The target is the PA domain of human ER degradation-enhancing alpha-mannosidase-like protein 3.

Target sequence: LSKHKETRGFVASSKPSNGCSELTNPEAVMGKIALIQRGQCMFAEKARNIQNAGAIGGIVIDDNEGSSSDTAPLFQMAGDGKDTDDIKIPMLFLFSKEGSIILDAI

Starting nanobody sequence: EVQLVESGGGVVQPGGSLRLSCAASGFTSRISIMYWYRQAAGIERELIASILYEGYQYYVDSVKGRFTISRDNSENTMYLQMNSLRAEDTGLYYCAKLELISINGGLGEVELFLVWGQGTLVTVSS

Every structure and outcome described here was computed, and none was measured in an experiment.

## Mutant 1: positions 30 and 110

Changing R to D at position 30 in CDR1 and V to L at position 110 in CDR3 (numbered sequentially along the chain) was predicted to be harmful. Neither the mutant nor the starting nanobody could be placed reliably on the target, so contacts offered no explanation. The start remained the reference, meaning the best design so far.

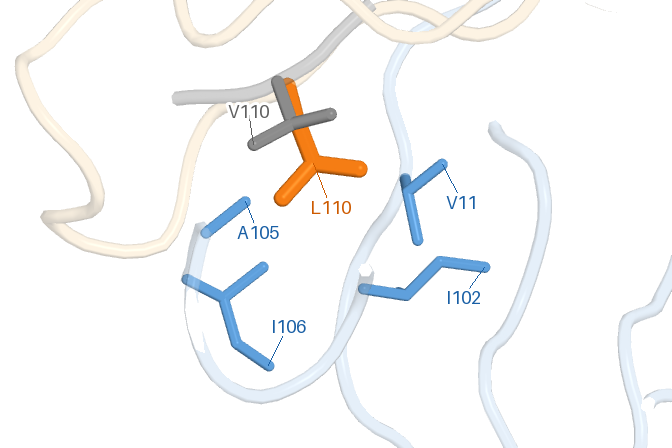
V to L at position 110 is shown with target V11, I102, A105 and I106, with the old side chain gray, the new one orange and target residues blue. Here and below, any dashes link polar atoms that lie close in one sampled model; the text follows the consensus of the predictions, so the two can differ.

## Mutant 2: positions 31 and 52

I to L at position 31 in CDR1, together with L to W at position 52 in CDR2, was predicted to be tolerated. The binding mode stayed uncertain, and neither substitution was kept.

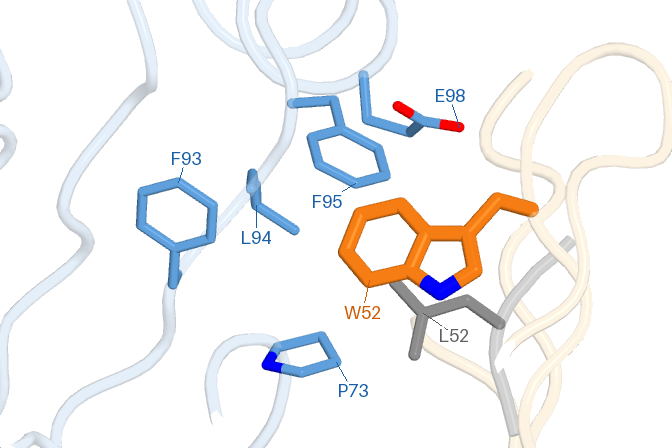
L to W at position 52 is shown with target P73, F93, L94, F95 and E98.

## Mutant 3: position 58

With Y to H at position 58 in CDR2, the nanobody was predicted to bind about as well as the reference. There was no dependable model of what either ring touched, and Y58 stayed.

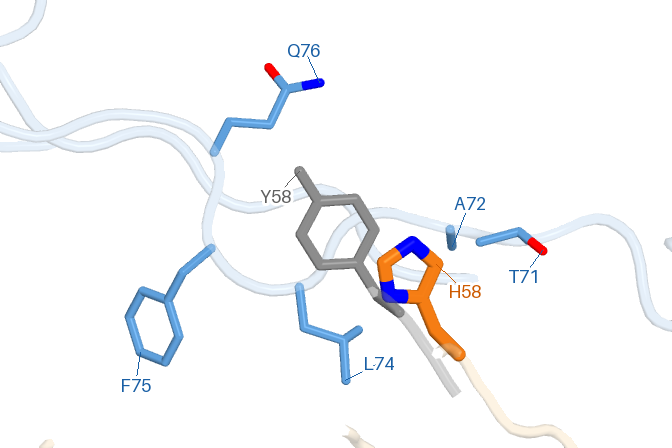
Y to H at position 58 appears with target T71, A72, L74, F75 and Q76.

## Mutant 4: position 108

G to W at position 108 in CDR3 was predicted to be damaging. Replacing glycine with a bulky residue can restrict the shapes a loop adopts, but without a trustworthy complex that explanation remained a guess.

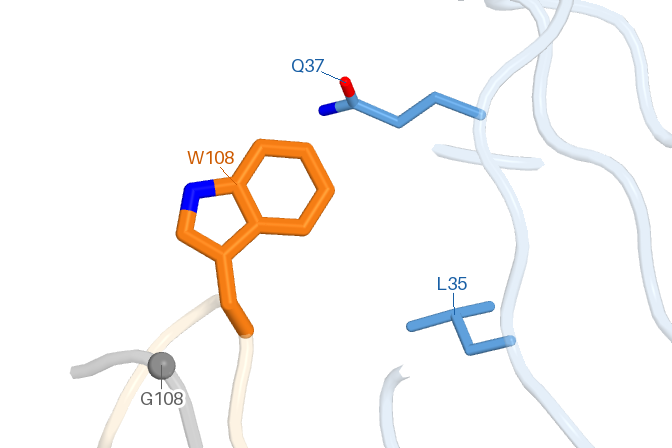
G to W at position 108 appears with target L35 and Q37, with the old binder laid onto the new pose.

## Mutant 5: position 54

The substitution of E to T at position 54 in CDR2 was predicted to be harmless. Removing the negative charge left the nanobody's placement unresolved, and the reference did not change.

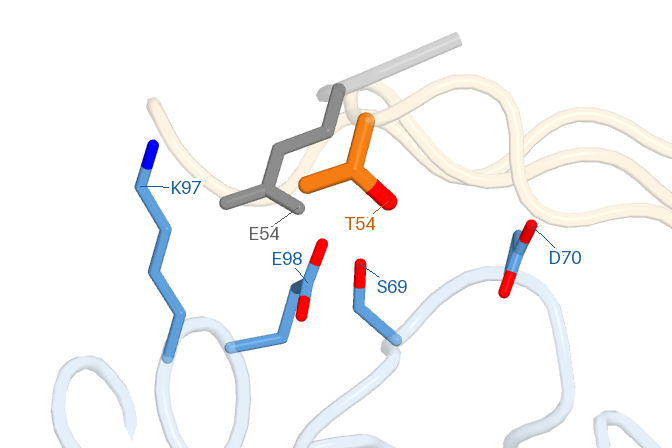
E to T at position 54 is drawn with target S69, D70, K97 and E98.

## Mutant 6: positions 52 and 56

A mutant with L to T at position 52 and Y to R at position 56, both in CDR2, was predicted to bind better. The nanobody now took up a credible pose, with its T52 against target F95 and E98, and its R56 against target F95.

A small polar threonine may suit this partly aromatic, partly acidic surface better than leucine, while arginine can lie along an aromatic ring and complement nearby negative charge. Neither substitution was tested alone, so the credit belonged to the pair, and both entered the reference.

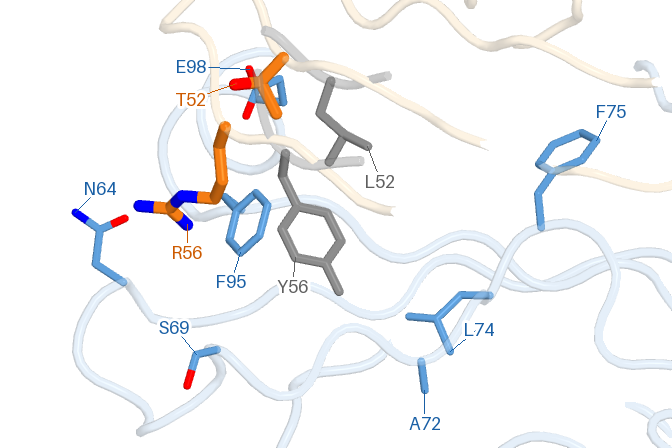
Y to R at position 56 and L to T at position 52 are shown with target residues including S69, F75, F95 and E98.

## Mutant 7: position 110

On its own, V to L at position 110 was predicted to be tolerated. Both residues made a backbone hydrogen bond with target V11 and touched A105 and I106, while the longer leucine also packed against V11 and I102.

The pose shifted as well. Binder I33 and Y35 gained contact with target P73, and binder Y37 hydrogen bonded to the backbone of target F75, but binder I31 and R45 lost target I102 and H4, respectively. These gains and losses may have cancelled out, and V110 was retained.

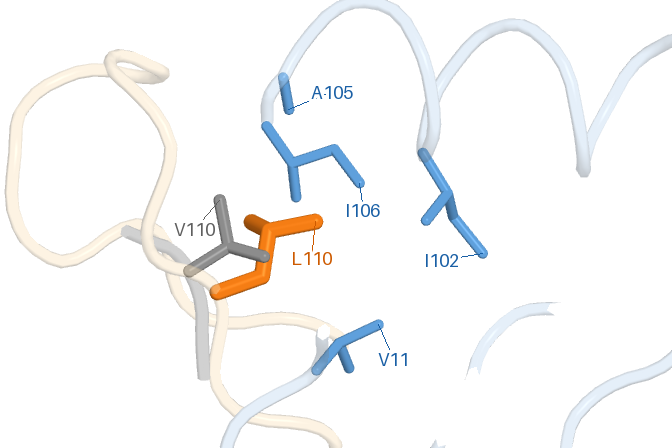
V to L at position 110 is drawn with target V11, I102, A105 and I106.

## Mutant 8: positions 57 and 108

Combining Q to H at position 57 in CDR2 with G to I at position 108 was predicted to be harmful. In the reference, Q57 had no consistent partner and G108 only grazed target A105 and I106. The mutant could no longer be placed with confidence. A need for glycine in the loop would fit both this result and mutant 4, although the histidine could also have contributed.

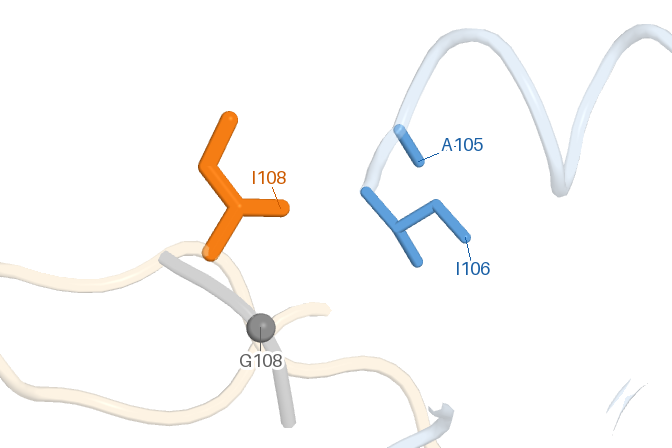
G to I at position 108 appears with target A105 and I106, with the old binder superimposed on the new pose.

## Mutant 9: position 113

F to L at position 113 in CDR3 was predicted to be advantageous. Phenylalanine had rested against target R8, whereas leucine contacted both E6 and R8 on the same strand.

The nanobody moved, gaining a hydrogen bond from its Y35 to the backbone of target F93 and packing between its Y37 and target L92. In exchange, binder E54 and I103 lost target K97 and F10, respectively, and binder E1 approached the like-charged target E6. The smaller side chain may have let CDR3 settle more comfortably along the strand. This mutant became the reference.

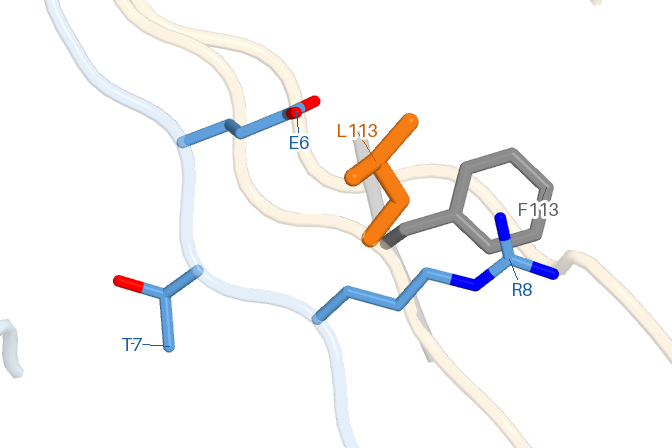
F to L at position 113 is shown with target E6, T7 and R8.

## Mutant 10: position 105

With G to R at position 105 in CDR3, the nanobody was predicted to bind better. The contacts did not explain why: both residues merely brushed target A105, and binder R45 and Y94 lost their interactions with target H4. An effect on loop shape or overall charge was possible. R105 was carried forward.

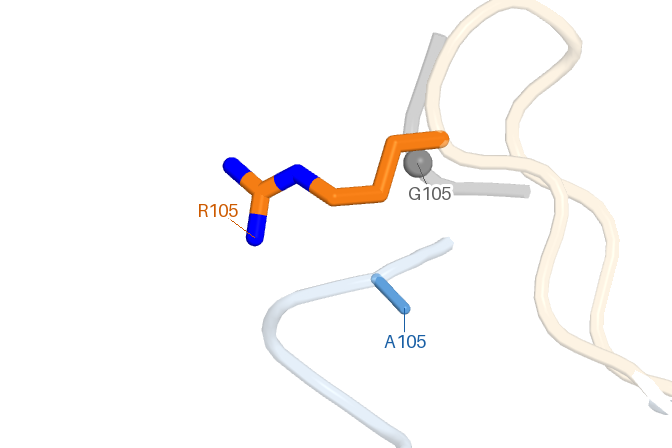
G to R at binder position 105 is shown with target A105.

## Mutant 11: position 111

Shortening E to D at position 111 in CDR3 was predicted to be damaging. Glutamate had lain across target R8, G9 and F10 and formed a salt bridge with R8. Aspartate kept the bridge but lost G9.

Elsewhere, binder Q39 gained contact with target D80, binder E44 came near the like-charged target D83, and binder W116 left target P90. Charge alone was apparently insufficient, and glutamate's extra methylene probably helped it fit the strand. E111 stayed.

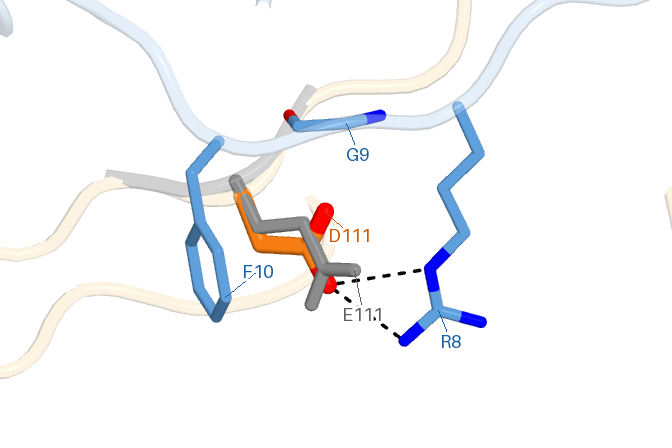
E to D at position 111 appears with target R8, G9 and F10.

## Mutant 12: position 57

Q to R at position 57 was predicted to be harmless, consistent with neither side chain having a lasting target contact. Binder E44 and R45 gained hydrogen bonds to the target backbone at G81 and L1, while binder L114 and W116 lost target P90. The substitution was not kept.

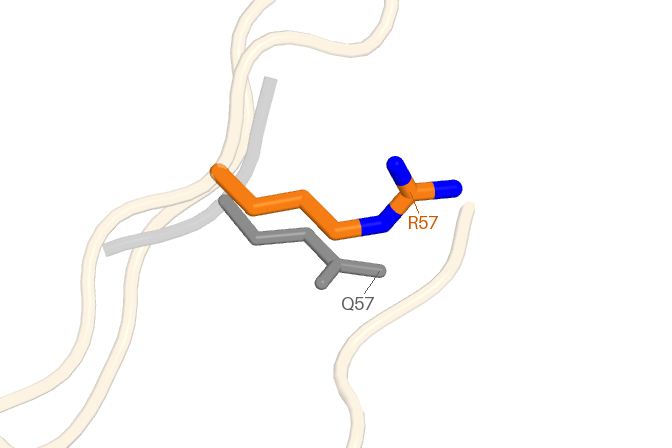
Q to R at position 57 is shown with no target residue close enough to draw.

## Mutant 13: positions 57 and 110

Pairing Q to T at position 57 with V to L at position 110 gave a mutant predicted to bind worse. Position 57 still had no steady partner. Leucine preserved the backbone hydrogen bond and packing with target V11, but traded A105 and I106 for I102.

Binder Y37, I43 and E44 picked up contacts with target F93, M77 and A78, respectively, while binder W116 lost target P90. Since leucine alone had been tolerated in an earlier reference, the cost could have come from threonine, the combination or the changed background.

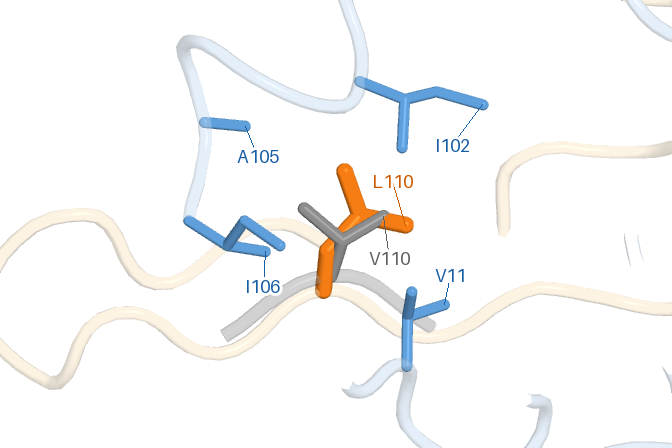
V to L at position 110 appears with target V11, I102, A105 and I106.

## Mutant 14: positions 50 and 111

S to N at position 50 in CDR2, with E to S at position 111, was predicted to be harmful. Asparagine made fuller contact with target F95 than serine had, but S111 kept only target F10, giving up G9 and both the packing and the salt bridge with R8.

Despite new contacts with target F93 and S69, binder L98 lost target L92, and binder W116 lost its backbone hydrogen bond with target K5. Given mutant 11, removing glutamate was the likelier cause, though the pair did not isolate it.

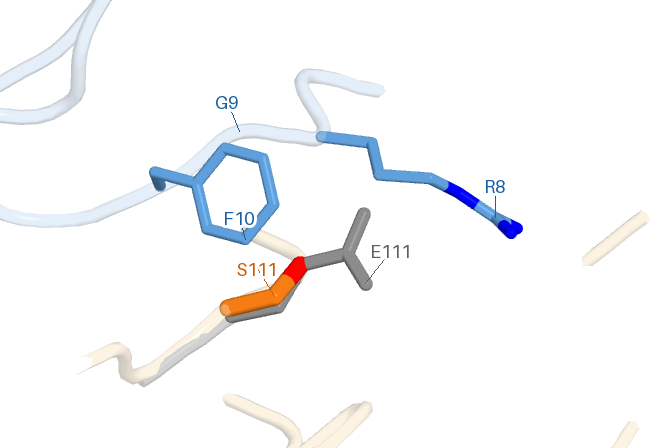
E to S at position 111 is drawn with target R8, G9 and F10.

## Mutant 15: position 115

With V to W at position 115 in CDR3, the nanobody was predicted to bind far worse. Valine had made only glancing contact with target K5 and E6, and the mutant had no reliable pose. The flanking binder residues, L114 and W116, both hydrogen bonded to the target backbone in the reference, so the large indole may have disrupted that pairing.

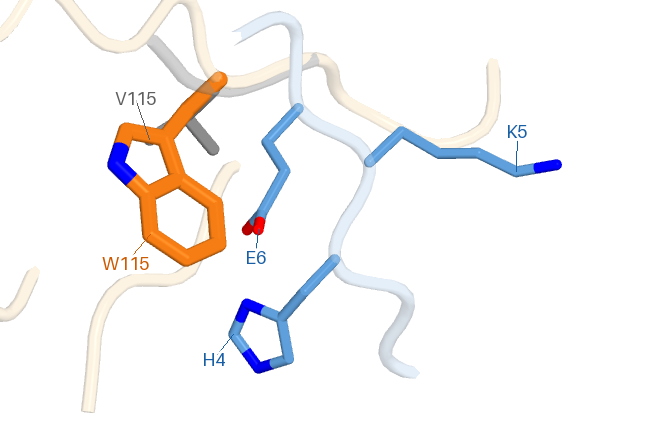
V to W at position 115 appears with target H4, K5 and E6, with the old binder overlaid on the new pose.

## The resulting design and the target's preferences

The best design was mutant 10, carrying L to T at position 52, Y to R at position 56, G to R at position 105 and F to L at position 113. It was predicted to bind far better than the start, with moderate confidence in its modelled interface.

Final sequence: EVQLVESGGGVVQPGGSLRLSCAASGFTSRISIMYWYRQAAGIERELIASITYEGRQYYVDSVKGRFTISRDNSENTMYLQMNSLRAEDTGLYYCAKLELISINRGLGEVELLLVWGQGTLVTVSS

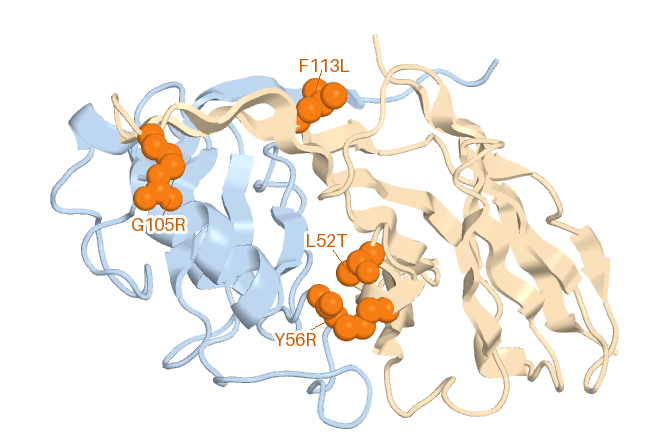
The whole final complex is shown with the target pale blue, the binder pale orange and side chains that differ from the start as orange spheres.

The predictions favored a binder that paired with the target strand from K5 to V11. Binder V110, L112, L114 and W116 made backbone hydrogen bonds with target V11, G9, T7 and K5, respectively. Their hydrophobic side chains covered target V11, I102, A105 and I106 at one end, and P90 and L92 at the other. Within this stretch, glutamate was preferred at position 111, where it had both reach and charge for target R8, and leucine was preferred over phenylalanine at 113.

Beside the strand, binder I33, Y35, Y37 and L98 packed around target L92 and L94, while binder Y58 met target F95. The models favored threonine at 52 together with arginine at 56, which formed a salt bridge with target E98 in the final complex. They also favored arginine at binder position 105, for no clear structural reason.

The predictions argued against shortening the binder's E111, putting bulk in place of G108 or placing tryptophan at 115, even though the last two positions made little contact with the target.